# Tuning a minibinder against Cyclin-Q

The target is Cyclin-Q.

Target sequence: MEAPEGGGGGPAARGPEGQPAPEARVHFRVARFIMEAGVKLGMRSIPIATACTIYHKFFCETNLDAYDPYLIAMSSIYLAGKVEEQHLRTRDIINVSNRYFNPSGEPLELDSRFWELRDSIVQCELLMLRVLRFQVSFQHPHKYLLHYLVSLKNWLNRHSWQRTPVAVTAWALLRDSYHGGLCLRFQAQHIAVAVLSLALQVYGVEVPAEVEAEKPWWQVFSDDLTKPIIDNIVSDLIQIYTMDTEIP

Starting binder sequence: MDVEEFEKLSKADRRKLSKLVNESLDKFIVDFDDEEDLYKVVDKMDGIADFFSRALSKFLSELVKKYEKKQ

In silico complex, binder last:
């Protein structure tokens, strides 16, 4: 199989009139598969995030016309398991995937089709490593968001902290961001600030004035971060939820 | 759940949510330099979010639409 050359930057999240590009909808659907299959496989949260990121990165370098996105997804899960030291058997990946696509169907037999799929996953993993130039280690926003949540808890009085689900909402926004390739386009620290910022704004929670005496609160966490960068990340997050309501 | 559905949770349920979050953050502080313990905290936060996930997903969609109107 020849790998196509010349996959430029990631697929555009939006078409000309702000509607999601068709490729973004496919990637959303496949990322959902990765997340659901990962849970069924017993994968931990970071390995699942890595599998999503590998998937999105591969298609930044290639295109949907050249590769079956679900074969790439299964290989992304397999590779992420190795990267994150939660090794998975290809048989388990295939069985979980088959149940995802055929929930009322019969279990797969260990026949020639099964072995061909296993071989395809392994061959696809090798192709992916070449396309990705073995750059499969990623900084995820999770630890930065945890640091920022600790700071926010210390800044807010107990009543304000307890009355709103800011932490859980920011965390859910972070997880949902993996439906798109945000970690490939924005810094992990900036994504963590953006999900926290959106959660605070939506619940009307204000950071105390003394915290913002010299600079906006988000610059306490990241000196270079500007409102336009936050707004761009929030715009991409909003687009993810637009796709969710349109995809059954 | 929308804002109204979240506000219908009992005070006890909201306090339980806050307690679980606080425990996760406290463990993160204690085990800050240990990568395995970080992954455990991340897994716990995901579990908390999953526990509320069905209602939260719908709520997030409505919240995001409300945020766009304010902009």
């Amino acid at each position: 199989m020849e790998a196509p050359e010349g996959g430029g930057g990631g697929p555009a999240a939006r078409g000309p009139e702000g509607q999601p590009a068709p490729e973004a909808r496919v990637h959303f659907r496949v990322a959902r598969f990765i997340m659901e299959a990962g849970v069924k496989l017993g994968m931990r949260s970071i390995p699942i995030a890595t599998a999503c990121t590998i998937y999105h990165k591969f298609f930044c370098e290639t295109n949907l016309d050249a590769y079956d996105p679900y074969l790439i997804a299964m290989s992304s899960i397999y590779l992420a398991g190795k990267v994150e030291e939660q090794h998975l058997r290809t048989r388990d990946i295939i069985n979980v995937s088959n149940r995802y696509f055929n929930p009322s169907g019969e279990p797969l037999e260990l026949d020639s089709r099964f072995w061909e799929l296993r071989d395809s996953i392994v061959q696809c993993e090798l192709l992916m490593l070449r396309v990705l130039r073995f750059q499969v280690s990623f900084q995820h926003p999770h630890k930065y968001l945890l640091h920022y949540l600790v700071s926010l808890k210390n800044w807010l009085n107990r009543h304000s902290w307890q009355r709103t689900p800011v932490a859980v909402t920011a965390w859910a926004l972070l997880r949902d961001s993996y439906h798109g390739g945000l970690c490939l386009r924005f810094q992990a620290q900036h994504i963590a600030v953006a999900v926290l910022s959106l959660a605070l704004q939506v619940y009307g929670v204000e950071v105390p004035a003394e915290v913002e005496a010299e600079k906006p609160w988000w610059q306490v966490f990241s000196d270079d971060l500007t409102k336009p960068i936050i707004d761009n990340i929030v715009s991409d997050l909003i687009q993810i939820y637009t796709m969710d309501t349109e995809i059954p | 759940m929308d804002v109204e559905e979240f506000e219908k949770l009992s005070k006890a349920d909201r306090r339980k949510l806050s307690k679980l979050v606080n425990e996760s953050l406290d463990k993160f502080i204690v085990d800050f330099d240990d990568e395995e313990d970080l992954y455990k905290v991340v897994d716990k936060m995901d579990g908390i979010a999953d526990f509320f996930s069905r209602a939260l997903s719908k709520f997030l969609s409505e919240l995001v639409k409300k945020y766009e109107k304010k902009q």

Every structure here is predicted, and every binding outcome is inferred from those predictions rather than measured.

## p.Phe6Asn + p.Ala12Glu + p.Leu60Ile

Do these mutations affect how the starting binder binds the target?

Prediction: They seem to, and binding improves.

In the binder's second helix, Ile60 keeps leucine's contact with target Tyr241. Loop residue Asn6 gives up phenylalanine's contact with target Pro165, which binder Leu17 picks up, and binder Leu56 reaches target Val168. Position 12 makes no lasting contact either way. Subtle repacking may explain the gain, though no single mutation can claim it. This mutant becomes the current lead.

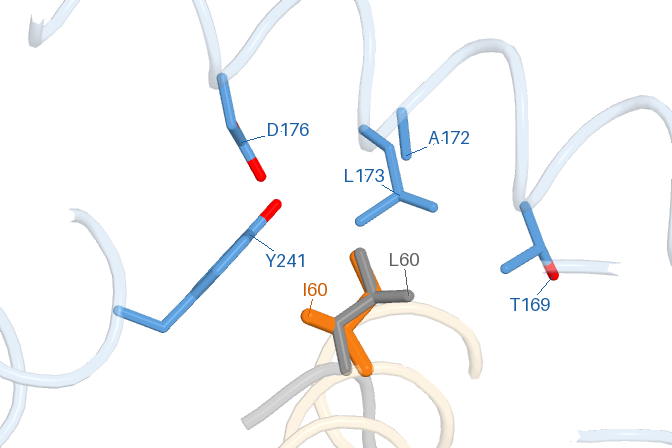
The p.Leu60Ile site near target Leu173 and Tyr241, with the old side chain in gray, the new one in orange and target residues in blue. Only one of the repeated predictions is pictured each time, with dashes for its possible hydrogen bonds; the description keeps to bonds found in a majority of the models.

## p.Ser18Asp + p.Ser57Asp + p.Lys58Glu

Would this mutant be a step backward from the current lead?

Prediction: No, a step forward.

On the binder's first helix, Asp18 keeps serine's contact with target Gln162 and adds a hydrogen bond, a natural job for a carboxylate. Positions 57 and 58 have no steady partner before or after, while binder Ile60 gains target Leu173. The new bond may help, but so might the added negative charge. All three mutations carry forward.

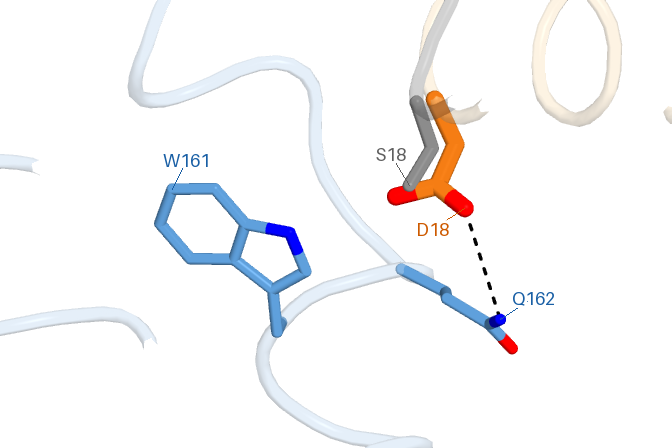
The p.Ser18Asp site beside target Trp161 and Gln162.

## p.Val41Ala + p.Met45Leu + p.Ile48Arg

Which direction does binding move with these mutations?

Prediction: Sharply downward.

In the current lead's second helix, Val41 rests on target Leu146, Met45 lies against target Trp171, and Ile48 grazes target Val168. The mutant cannot be placed reliably on the target. Shrinking one nonpolar side chain, reshaping another and adding a charge nearby could each disturb this greasy patch.

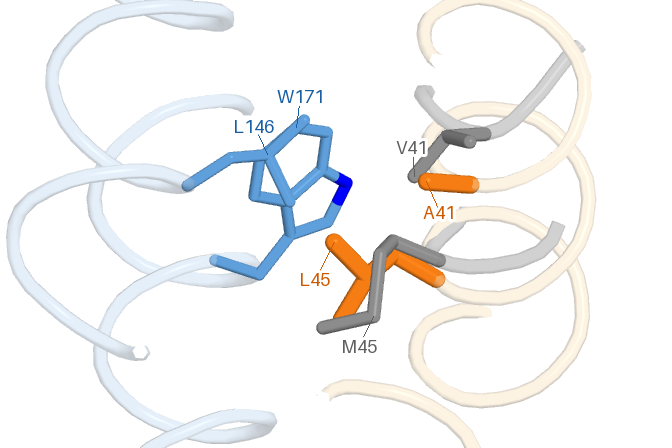
The p.Met45Leu and p.Val41Ala sites with target Leu146 and Trp171.

## p.Asp18Thr + p.Asp46Gln + p.Tyr67Leu

Does this trio change how the binder binds?

Prediction: It seems to, and binding weakens.

Binder Asp46 hydrogen-bonds to target Ser45 and Trp171 and forms a salt bridge with target Arg175. Neutral Gln46 stays close to all three but loses the bridge and the Ser45 bond. Thr18 leaves target Gln162 for Thr164 and Pro165, and the smaller Leu67 keeps target Ile238 but loses Val234. The binder also shifts, so the cost is hard to assign.

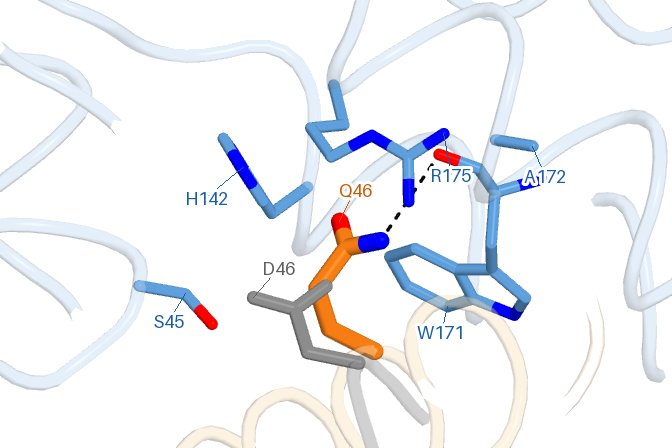
The p.Asp46Gln site among target Ser45, Trp171 and Arg175.

## p.Ile48Thr + p.Leu56Val + p.Ile60Phe

Would these second-helix mutations set the binder back?

Prediction: Yes, binding worsens greatly.

Binder Phe60 adds target Thr169 and Ala172 to isoleucine's partners, Leu173 and Tyr241, and Thr48 sits closer to target Val168. The shorter Val56, however, loses Val168 and only brushes target Thr169, while binder Tyr67 loses target Val234. Perhaps the bulky ring and the shortened neighbor seat the helix poorly despite the new contacts.

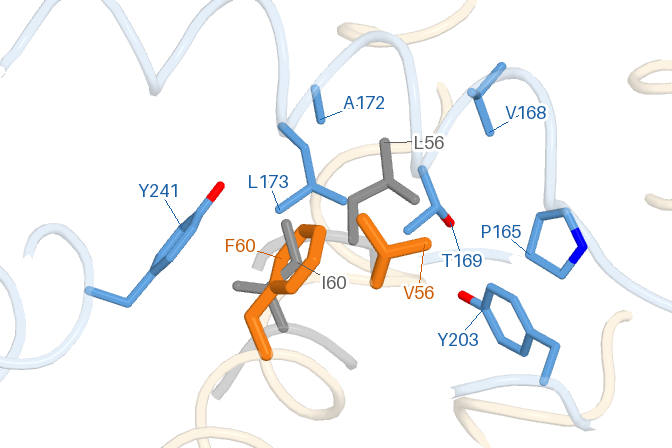
The p.Ile60Phe and p.Leu56Val sites facing target Val168, Thr169, Ala172, Leu173 and Tyr241.

## p.Phe28Val + p.Asp46Gln + p.Tyr67Leu

Which way does binding go with this combination?

Prediction: Downward.

Binder Val28, in the first helix, keeps target Leu146 and Val150 but cannot match phenylalanine's reach to His147. Gln46 again loses the bridge to target Arg175, and Leu67 again loses target Val234. A new salt bridge from binder Glu35 to target Lys143 apparently fails to compensate. Two weaker mutants now share Gln46 and Leu67, casting suspicion on that pair.

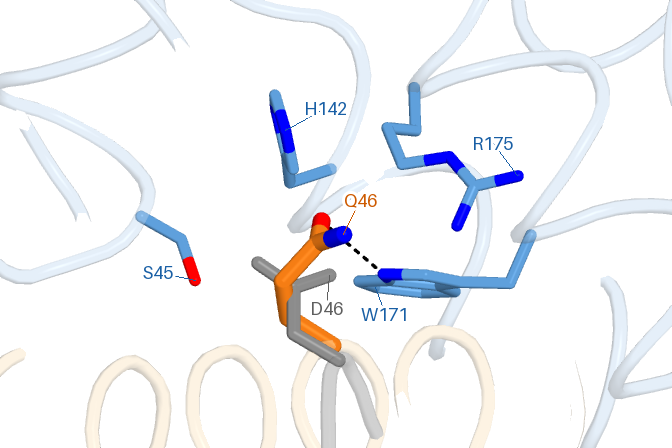
The p.Asp46Gln site with target Ser45, His142, Trp171 and Arg175.

## p.Asp2Asn + p.Leu17Ser + p.Asn22Arg

Do these mutations make a difference to binding?

Prediction: They seem to, and binding weakens drastically.

In the current lead, Asp2 pairs with target Arg163, Leu17 covers target Pro165 and Val168, and Asn22 hydrogen-bonds to target Lys153 and Trp161. No dependable complex emerges for the mutant. Plausibly, it sheds a charge pair and a hydrophobic contact while pushing a positive arginine toward a positive lysine.

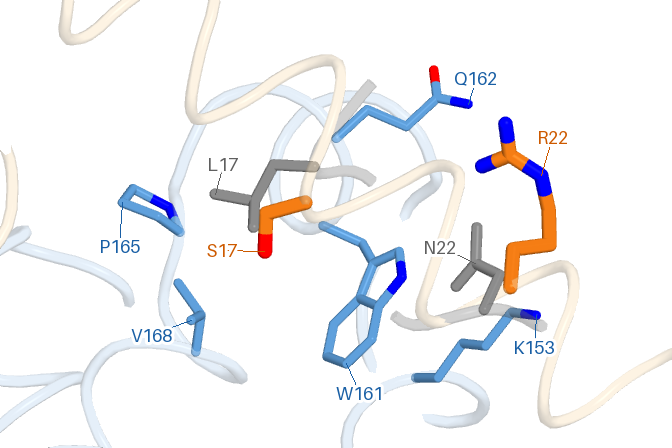
The p.Asn22Arg and p.Leu17Ser sites near target Lys153, Trp161, Pro165 and Val168.

## p.Glu5Val + p.Val21Ala + p.Asp46Glu

Would the binder lose ground with this set?

Prediction: Yes, a great deal.

Binder Glu5 has no regular partner, Val21 sits against target Ala167, and Asp46 links target Ser45, Trp171 and Arg175. The mutant's placement is too uncertain to read contacts from. Glutamate keeps the charge but may be too long for that network, though trimming Val21 could matter just as much.

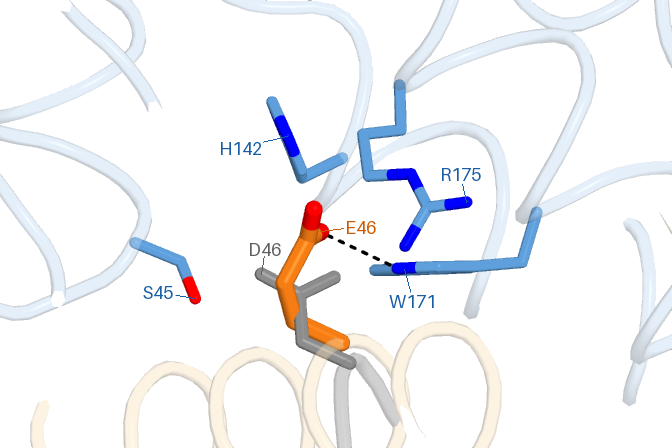
The p.Asp46Glu site alongside target Ser45, Trp171 and Arg175.

## p.Val42Lys + p.Asp57His + p.Glu58Gln

In which direction do these mutations take binding?

Prediction: Steeply downward.

Binder Val42 nestles among target Ile46, His142 and Trp171. Lys42 keeps only Trp171 of these and touches Leu146 instead, and the binder shifts, with Asp18 losing target Gln162. His57 gains hydrogen bonds to target Asp176 and Asp244, while position 58 stays unengaged. A long, charged side chain in a largely nonpolar pocket is the likeliest problem.

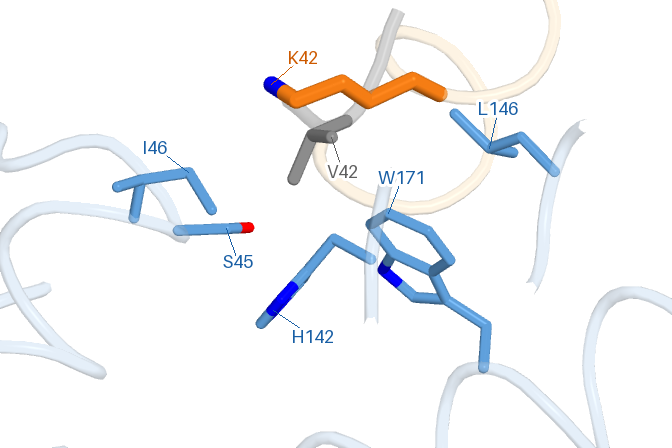
The p.Val42Lys site amid target Ile46, His142, Leu146 and Trp171.

## p.Glu5Asp + p.Asp18Ser + p.Leu25Ile

Is binding affected by these three swaps?

Prediction: It seems so, and binding weakens.

Binder Leu25 fits against target Leu149, Val150 and Trp161, whereas Ile25 merely skims Ala167 and Val168. Ser18 trades target Gln162 for Thr164 and Pro165, and binder Asn22 loses its bond to target Lys153. Position 5 remains uninvolved. Isoleucine branches closer to the backbone than leucine and may fit this site badly, although the change at 18 clouds that reading.

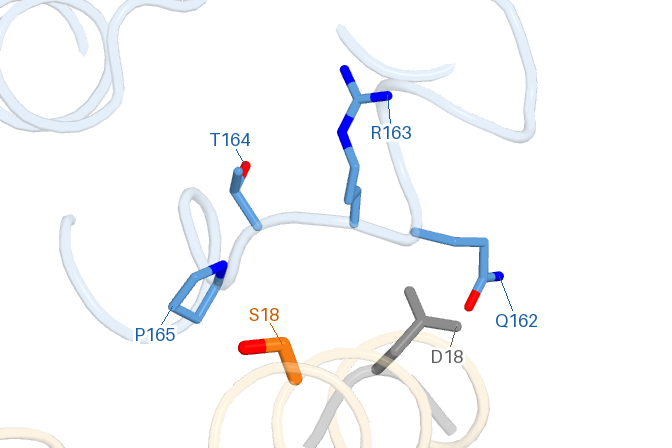
The p.Asp18Ser site near target Gln162, Thr164 and Pro165, with the old binder laid onto the new pose.

## p.Asn6Ala + p.Leu56Gln + p.Phe59Met

Would this mutant be a step backward?

Prediction: Yes, a big one.

Binder Gln56 still touches target Val168, Met59 keeps target Tyr203 and adds Val202, and position 6 stays off the interface. These contacts do not explain the drop. A polar amide against valine, or the loss of a rigid aromatic ring, could be responsible.

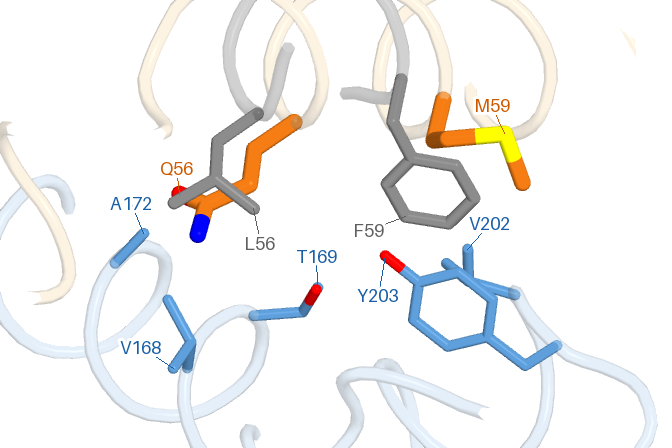
The p.Leu56Gln and p.Phe59Met sites near target Val168, Val202 and Tyr203.

## p.Asn22Asp + p.Leu56Ile + p.Val64Ile

Which direction does binding move here?

Prediction: Upward.

Binder Asp22 turns asparagine's hydrogen bond with target Lys153 into a salt bridge and keeps the bond to target Trp161. Ile56 stays on target Val168, and Ile64 keeps target Tyr241 while losing Ile238. Binder Arg14 now bonds to the backbone of target Gln162 and Thr164, as Asp18 lets go of Gln162. The charge pair is an appealing explanation, though it is never tested alone. This mutant becomes the current lead.

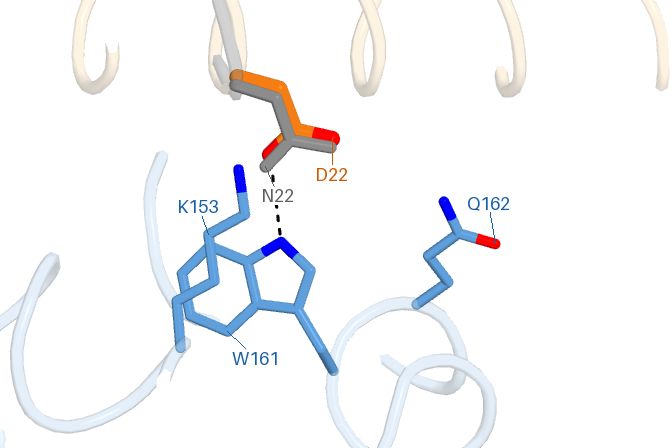
The p.Asn22Asp site beside target Lys153 and Trp161.

## p.Glu35Asp + p.Met45Phe + p.Asp46Gln

Do these mutations alter the current lead's binding?

Prediction: They seem to, and binding weakens.

Binder Phe45 keeps methionine's contact with target Trp171 and spreads onto Leu146 and Ala167. Gln46 still bonds to Trp171 but forfeits the Ser45 hydrogen bond and the Arg175 bridge on the target. Position 35 has no stable partner either way. The lost bridge may contribute, as may the bulkier ring.

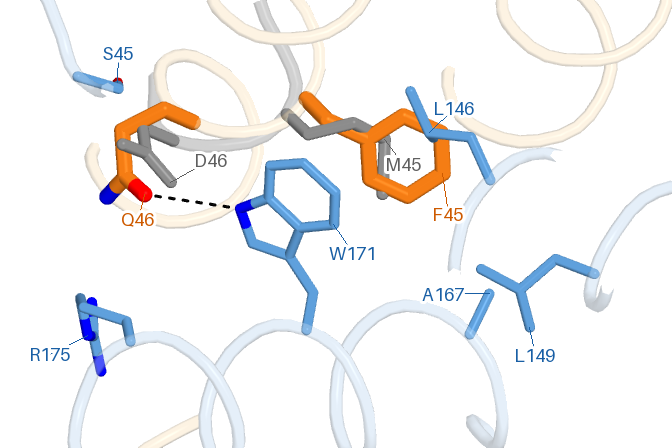
The p.Asp46Gln and p.Met45Phe sites with target Ser45, Leu146, Trp171 and Arg175.

## p.Leu9Phe + p.Ser10Met + p.Met45Phe

Would this combination be a setback?

Prediction: Yes, binding worsens.

Binder loop positions 9 and 10 make no sustained contact before or after. Phe45 touches target Leu146 and Leu149 as well as Trp171. With Asp46 intact this time, suspicion falls more squarely on the ring, which may fit less comfortably than flexible methionine. Indirect effects from the loop remain possible.

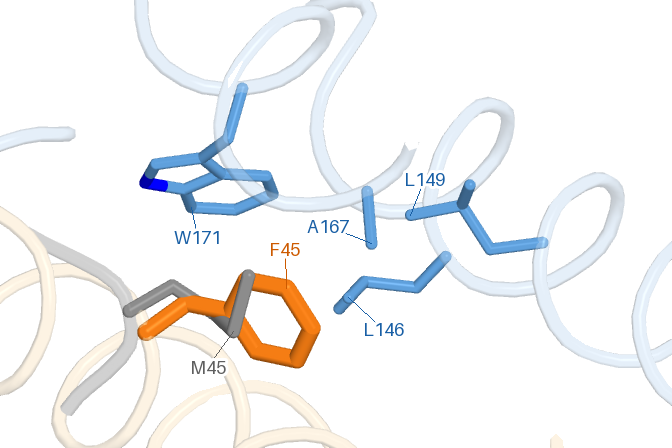
The p.Met45Phe site among target Leu146, Leu149 and Trp171.

## p.Arg14Gln + p.Asp22Glu + p.Ile64Gln

Which way do these mutations move binding?

Prediction: Far downward.

Binder Gln14 loses arginine's bonds to the target backbone and only grazes Gln162 and Arg163. The longer Glu22 pairs with target Arg158 instead of Lys153 and drops the Trp161 hydrogen bond. Gln64 gains a bond to the backbone of target Tyr241, but binder Ile60 loses target Thr169 and Ala172. Both helices appear less well seated, so the current lead stays.

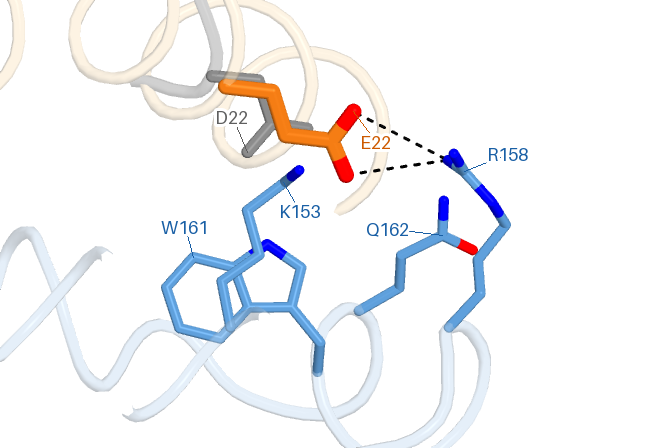
The p.Asp22Glu site near target Lys153, Arg158 and Trp161.

## What Cyclin-Q wants from a binder

The best design carries p.Phe6Asn + p.Ala12Glu + p.Ser18Asp + p.Asn22Asp + p.Leu56Ile + p.Ser57Asp + p.Lys58Glu + p.Leu60Ile + p.Val64Ile. It has a confidently modelled interface and is predicted to bind far better than the starting binder.

Final binder sequence: MDVEENEKLSKEDRRKLDKLVDESLDKFIVDFDDEEDLYKVVDKMDGIADFFSRAIDEFISELIKKYEKKQ

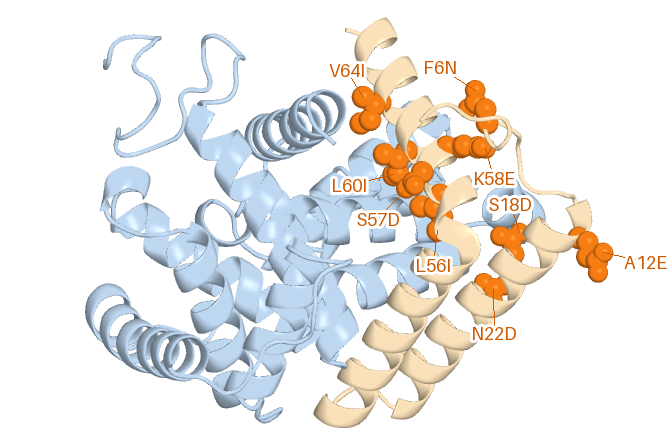
The final complex, with the target in pale blue, the binder in pale orange and side chains that differ from the start as orange spheres.

Because mutations always arrive in groups, the lessons for individual positions are inferences. The predictions favor two helices with well-fitted nonpolar faces. Binder Leu17, Leu25 and Phe28 cover target Val168, Trp161 and Leu146, respectively, while Val41, Val42 and Met45 fill the patch around target Leu146 and Trp171. Further along, binder Ile56 and Phe59 meet target Val168, Ile60 and Ile64 meet target Tyr241, and Tyr67 reaches target Val234 and Ile238.

Around that core, the predictions favor short acidic side chains facing the target's positive charges, especially binder Asp22 at target Lys153 and binder Asp46 at target Arg175. Binder Asp26, Glu36, Asp43 and Asp50 add further salt bridges, and Arg14 holds the target backbone at Gln162 and Thr164.

The predictions argue against lengthening the aspartates at binder positions 22 and 46, placing positive charge at 22 or 42, and shrinking the core side chains or making them polar. They also disfavor phenylalanine at 45 or 60, where touching more of the target does not bring better predicted binding.